The target is a (S)-ureidoglycine aminohydrolase cupin domain-containing protein from Burkholderiaceae.

Target sequence: MEQLTFERICKIDPTQLQENMSYPADEMLITGKPKRISRPLVDFEPSRPGVGFWEAEVGAWKFVYPSNRNEIFHVLEGTFSLESETTPQTEFSKGDTGVIPAGFSGTLRVTEAVRKIYVLLT

Starting minibinder sequence: SIVSMIKQFSPEDRKEAFKLLEKLQKIARKMKKENPEITPAQIIYKFADEYPEEIYGLQNLLTKYFPADQAENAIVEMLRNV

Backbone model:
């Protein structure tokens, strides 16, 4: 993986980024066996937003989002939804932009294999 | 394992992470003793409600070094085995 610098105009090819793969833990899984892949571009720090790409196969799982950052995302392909006991199901598809607030806990459901770019900020 | 992940932290972060981990493991063992049917997912939600400083502290340290998906999986695995 190349060290990222912002010294020149460049086009980012996400397939060249380091790939971090996981599956939801069985205890959190609701349906399917969705592979999840994150491709960080800029690591999150308290003084600098994180940026990267994330994708997942069809499935659903429970999760608790970290409390030290919010996520703004834009959907590049596919469809997923977020919901909780206090938040009605909200669906996001290609072209949508959304927010996952710090400490959100609930369910993520992928109904069409999804790819998104994300920004992590305090 | 969560221990192997923490060992990759800086010395300062590693000390704090093990402190938080030991506290959360002790609490989780007590929860399992009092309710043998309790699941790791239920324990995490109880941590978020009753011990937010500890669970979010550990989660935040893990996500400084690892993706959030992997950090959460490590916590679930730890709770499965405690």
């Amino acid at each position: 993986m190349e060290q990222l610098t912002f010294e020149r105009i460049c086009k980012i090819d996400p397939t060249q980024l380091q790939e971090n793969m996981s599956y939801p833990a069985d205890e959190m899984l609701i349906t399917g066996k969705p592979k999840r892949i994150s491709r960080p571009l800029v690591d999150f720090e308290p003084s600098r937003p994180g940026v990267g790409f994330w994708e997942a196969e069809v499935g659903a799982w429970k999760f608790v989002y970290p409390s030290n950052r919010n996520e703004i995302f834009h959907v590049l392909e596919g469809t997923f939804s977020l919901e909780s006991e206090t938040t009605p199901q909200t669906e996001f598809s290609k072209g949508d932009t959304g927010v996952i607030p710090a400490g959100f806990s609930g369910t993520l459901r992928v109904t069409e294999a999804v790819r998104k770019i994300y920004v992590l900020l305090t | 394992s969560i221990v192997s992940m923490i060992k990759q932290f800086s010395p300062e972060d590693r000390k704090e992470a093990f402190k938080l981990l030991e506290k959360l493991q002790k609490i989780a063992r007590k929860m399992k003793k009092e309710n043998p049917e309790i699941t790791p997912a239920q324990i995490i939600y109880k941590f978020a409600d009753e011990y937010p400083e500890e669970i979010y502290g550990l989660q935040n340290l893990l996500t400084k070094y690892f993706p959030a998906d992997q950090a959460e999986n490590a916590i679930v695995e730890m709770l499965r085995n405690v």

Every structure and every effect on binding described here is a computer prediction, not a measurement.

## Design 1: V76→H

In the binder's fifth helix, V76 rests against target residues A25, E27 and M28. With V76→H, the design is predicted to bind more weakly than the start. It cannot be placed reliably on the target, perhaps because the larger, polar ring fits poorly where a compact valine sat.

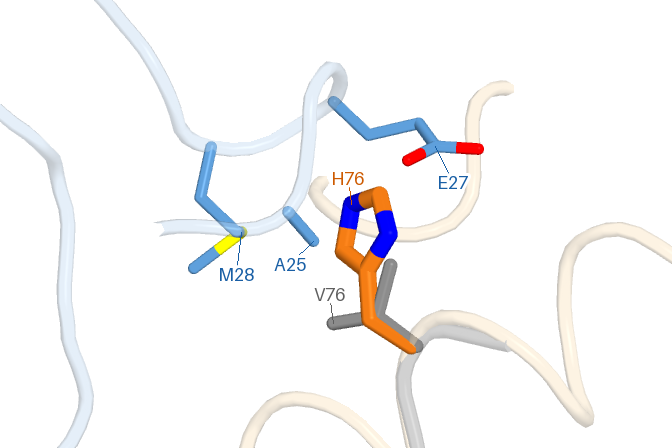
V76→H overlaid on the earlier design's pose, with the old side chain in gray, the new one in orange and target residues A25, E27 and M28 in blue. The close-ups each come from a single predicted structure, whose polar contacts are dashed; the text counts only contacts that most of the models share.

## Design 2: N60→E

N60→E alters a fourth-helix asparagine that hydrogen-bonds to the target's S67 and touches N68. Weaker binding is predicted, and the binder's position becomes uncertain. Glutamate is longer, charged and unable to donate a hydrogen bond, any of which could suit this target loop badly.

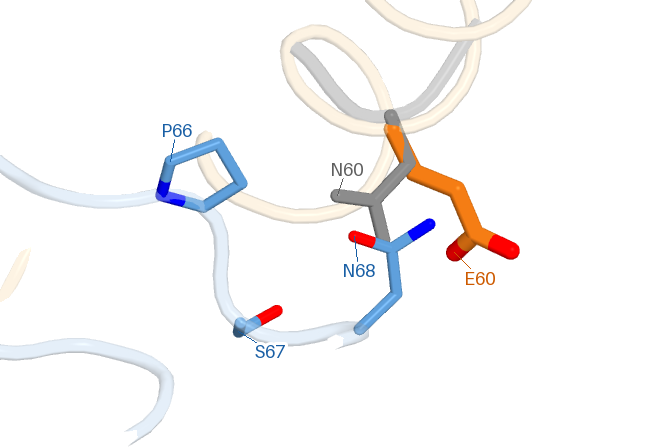
N60→E beside target residues P66, S67 and N68.

## Design 3: Q59→T

The neighbouring Q59 hydrogen-bonds to the target backbone at V64 and lies against P66. Q59→T leaves predicted binding about the same, so the start remains the best design so far. Threonine makes no lasting contact with the target, suggesting that the glutamine's interactions add little on balance.

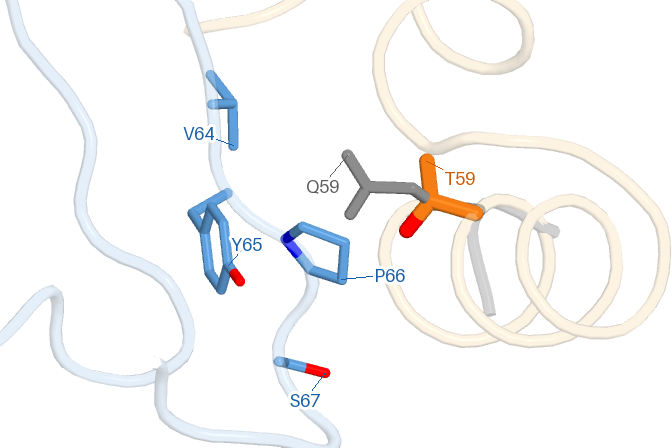
Q59→T with target residues V64, Y65, P66 and S67.

## Design 4: R80→I

Near the end of the fifth helix, R80 lies against the target's E27 and forms a salt bridge with it. The R80→I design is predicted to bind more weakly. No dependable arrangement of the complex emerges, but losing the positive partner of an acidic side chain is a plausible cause.

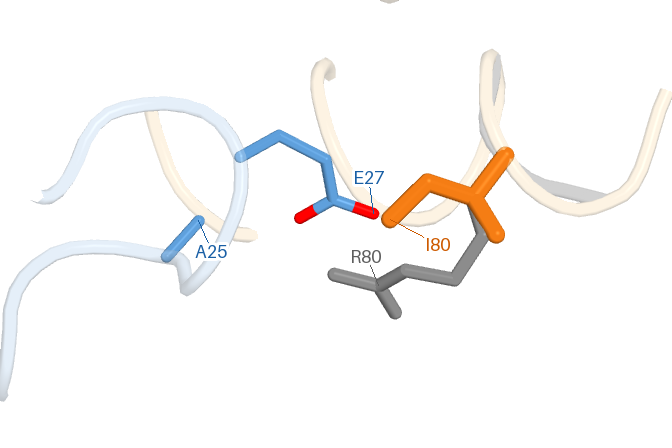
R80→I overlaid on the earlier design's pose, with target residues A25 and E27.

## Design 5: D69→W

At the other end of that helix, D69 touches the target's R36, forms a salt bridge with it and hydrogen-bonds to W54. D69→W weakens predicted binding and leaves the new contacts unresolved. Tryptophan cannot pair with the arginine's charge as a carboxylate does, and its bulk may crowd the site.

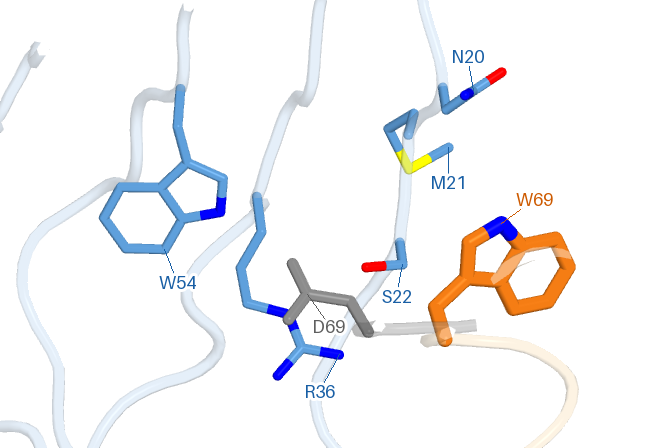
D69→W among target residues N20, M21, S22, R36 and W54.

## Design 6: V76→D

V76→D puts an acid in place of the valine that meets the target's A25, E27 and M28. This design is also expected to bind more weakly, and its placement is unreliable. Repulsion from E27 may contribute, although the histidine and aspartate results together suggest a broader preference for a nonpolar side chain.

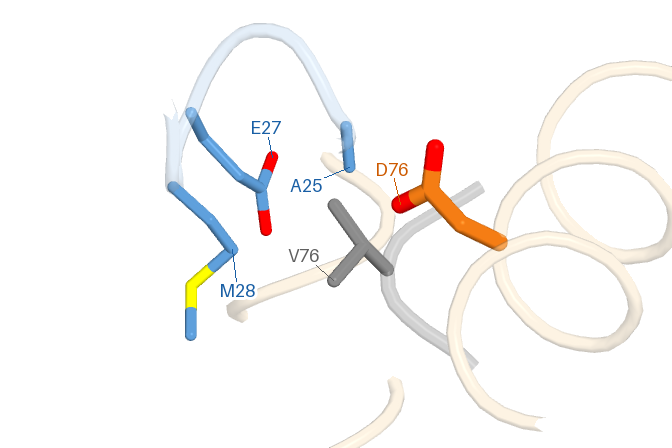
V76→D with target residues A25, E27 and M28.

## Design 7: Y56→S

Y56, in the fourth helix, spreads across the target's V64, S67 and G103. Predicted binding is essentially unchanged by Y56→S, and the mutation is not kept. Serine touches P66 and hydrogen-bonds to both the backbone and side chain of S67. The binder's N60 shifts its hydrogen bond from S67 to N68, its T63 gains one to the target's R69, and its A68 leaves P66. The new polar contacts may offset the missing ring.

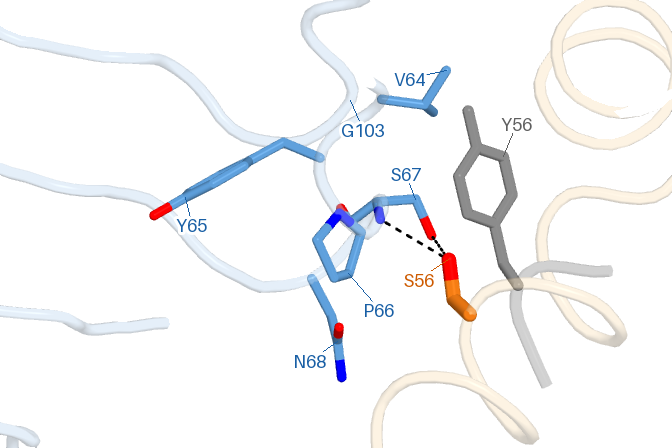
Y56→S with target residues V64 through N68 and G103.

## Design 8: D69→E

D69→E adds one methylene to the acid that pairs with the target's R36 and hydrogen-bonds to W54. The design is predicted to bind much more tightly and becomes the best so far, so E69 is carried forward. Glutamate keeps both partners and adds a hydrogen bond to the target's S22. Elsewhere, the binder's T63 bonds to target R69, while A68 loses touch with target P66. The extra reach probably lets the carboxylate meet its partners with better geometry.

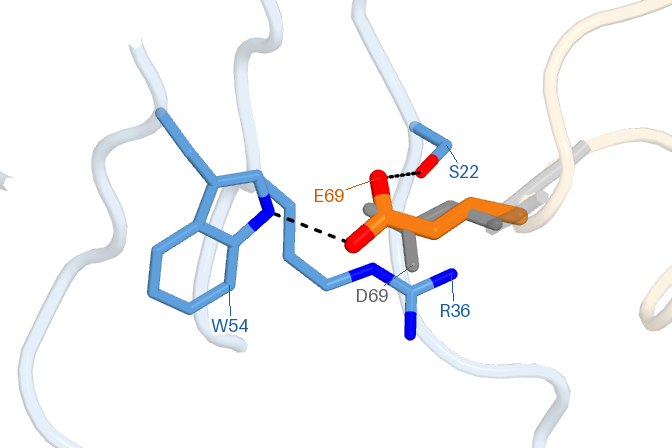
D69→E with target residues S22, R36 and W54.

## Design 9: Y56→F

In the best design so far, Y56 covers the target's V64, S67 and G103 and also hydrogen-bonds to the G103 backbone. Y56→F removes only the hydroxyl, yet the design is predicted to bind much more weakly. The ring keeps its neighbours but lacks the hydrogen bond, and the binder's Y45 loses its contact with target S105 and its bond to the G106 backbone. Since serine was tolerated in the starting design, polarity may matter more here than a ring.

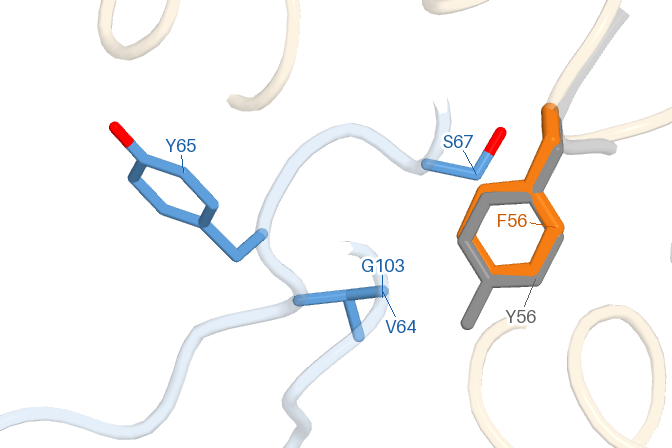
Y56→F with target residues V64, Y65, S67 and G103.

## Design 10: E72→M

E72, in the fifth helix, leans on the target's F63 and hydrogen-bonds to the V64 backbone. Much weaker binding is predicted for E72→M. Methionine merely touches V64. The binder's Y45 and T63 also lose their respective contacts with target S105 and R69, although A68 regains P66. A likely cost is that a target backbone group is left without its polar partner.

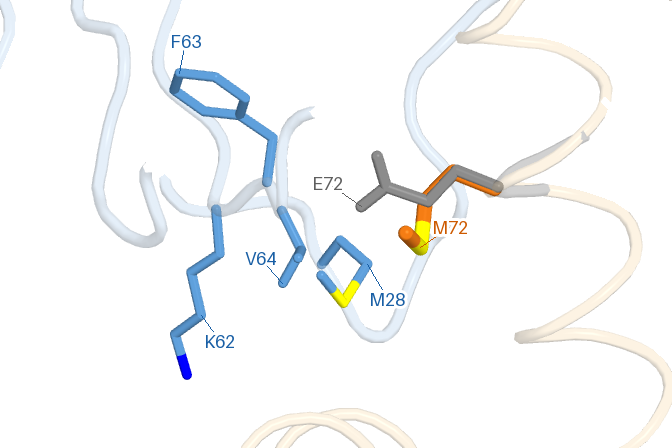
E72→M with target residues M28, K62, F63 and V64.

## Design 11: N60→T

N60→T substitutes a shorter, branched side chain for the amide that bonds to the target's S67 and touches N68. The design is predicted to bind much more weakly, with no well-defined placement. As glutamate is also unfavourable here, the loop may need the particular reach and hydrogen-bonding pattern of asparagine.

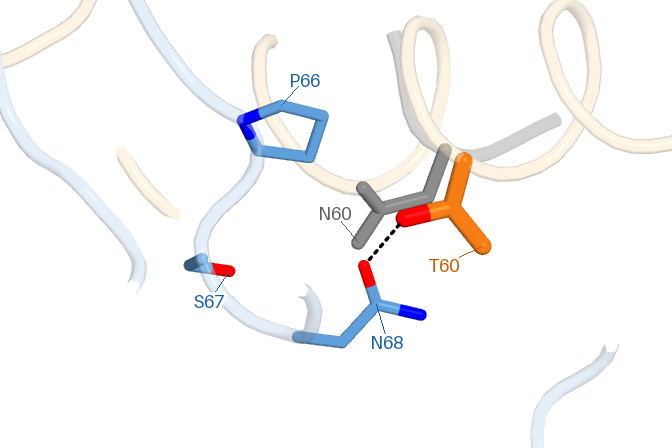
N60→T beside target residues P66, S67 and N68.

## Design 12: E69→Q

The binder's E69 forms a salt bridge with the target's R36 and hydrogen-bonds to S22 and W54. E69→Q, which preserves length but removes charge, greatly weakens predicted binding. Glutamine touches R36 and hydrogen-bonds to it and to W54, but the salt bridge and the S22 bond are gone. Neutral hydrogen bonds appear to be a poor substitute for the charge pair.

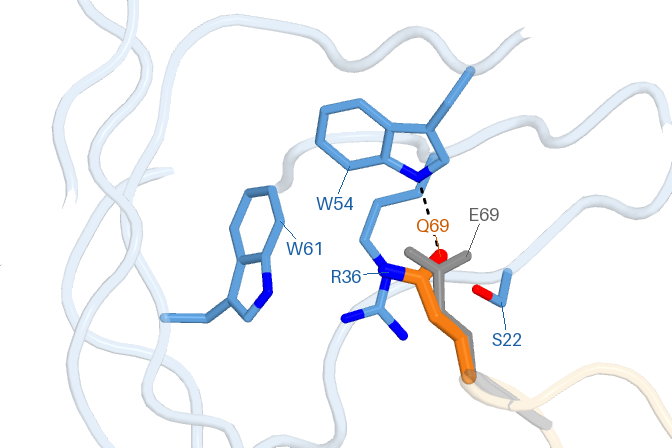
E69→Q with target residues S22, R36, W54 and W61.

## Design 13: I44→F

In the third helix, I44 contacts the target's V64. With I44→F the binder is predicted to bind more tightly, and F44 joins E69 in the best design so far. The ring reaches the target's M28 as well as V64. Covering more nonpolar surface probably outweighs the accompanying loss of the hydrogen bond from binder T63 to target R69.

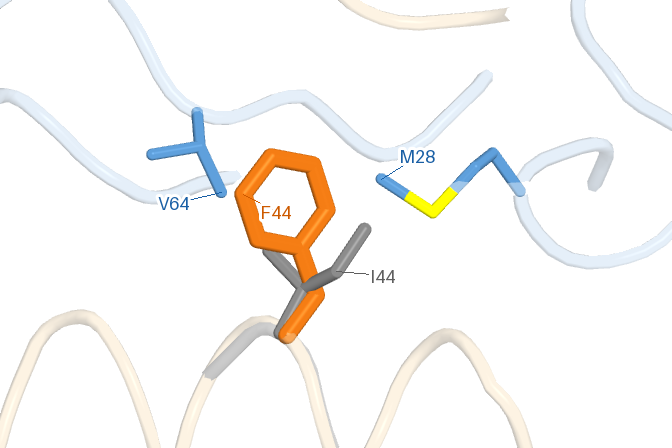
I44→F with target residues M28 and V64.

## Design 14: A48→V

One helical turn along, A48 only grazes the target's V64 and S105. Tighter binding is predicted for A48→V, and this mutation is also retained. Valine settles against V64, plausibly filling space that alanine left open. Nearby, the binder's A41 meets target E27, and Y45 meets M28 while giving up its bond to the G106 backbone. R80 no longer presses against E27, though their salt bridge remains.

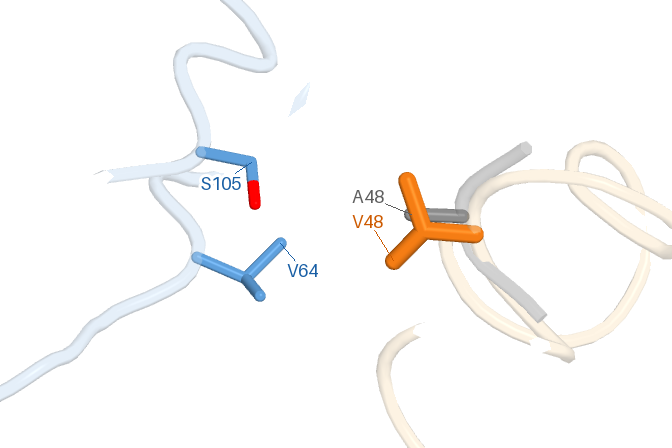
A48→V with target residues V64 and S105.

## Design 15: E69→I

In the best design so far, E69 pairs with the target's R36 and hydrogen-bonds to W54. The E69→I design is predicted to bind much more weakly. Isoleucine touches S22 and R36 but offers neither charge nor hydrogen bonds, which suggests that simply occupying this site is not enough.

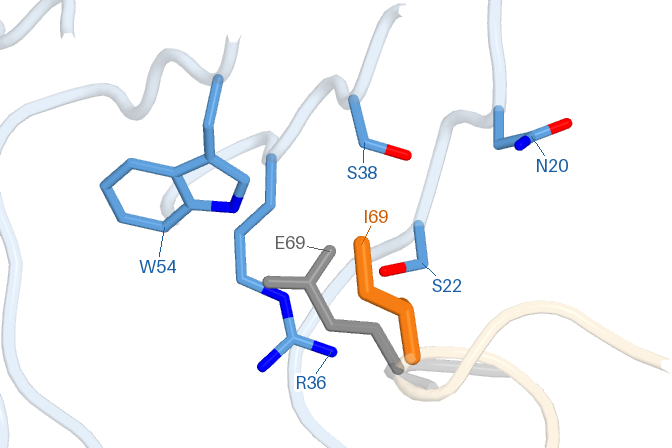
E69→I among target residues N20, S22, R36, S38 and W54.

## Design 16: Y56→H

Y56→H replaces the tyrosine that lies across the target's V64, S67 and G103 and bonds to the G103 backbone. Predicted binding stays about level, and tyrosine is kept. Histidine touches only S67, so the G103 bond is not indispensable. Its polarity may help, but the contacts do not explain why it is tolerated when phenylalanine, in an earlier background, is not.

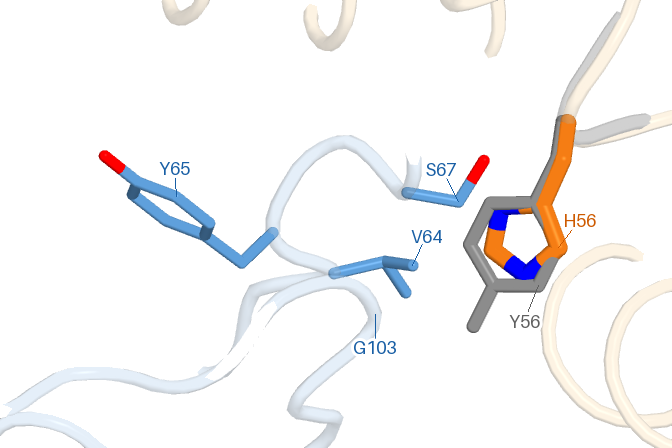
Y56→H with target residues V64, Y65, S67 and G103.

## What the target wants from a binder

The best design overall is design 14, which carries I44→F/A48→V/D69→E and is predicted to bind much more tightly than the start, with a confidently modelled interface.

Final sequence: SIVSMIKQFSPEDRKEAFKLLEKLQKIARKMKKENPEITPAQIFYKFVDEYPEEIYGLQNLLTKYFPAEQAENAIVEMLRNV

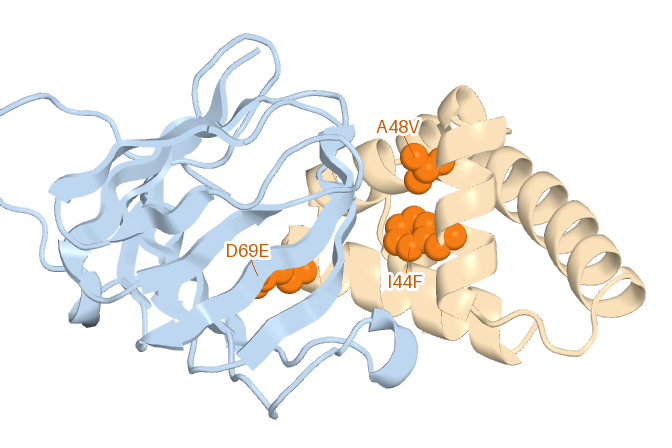
The whole final complex, with the target in pale blue, the binder in pale orange and the side chains of I44→F/A48→V/D69→E as orange spheres.

The predictions favor precisely matched polar side chains. Binder position 69, facing the target's R36 and W54, calls for both negative charge and reach: glutamate does far better than aspartate, glutamine or isoleucine, and tryptophan falls below aspartate. The binder also does best with N60 at the target's S67 and N68, E72 at the V64 backbone and R80 opposite E27. Every replacement tried at those positions weakens predicted binding.

Around the target's M28 and V64, the predictions favor fuller nonpolar contact, supplied by the binder's F44 and V48. Position 76 prefers compact valine to histidine or aspartate. There is more latitude at position 59, which accepts threonine, and at 56, where tyrosine, serine and histidine each serve in the backgrounds tested. The main changes to avoid are putting a polar group at 76, stripping the hydroxyl from Y56, and trading a charged interface residue for a hydrophobic one.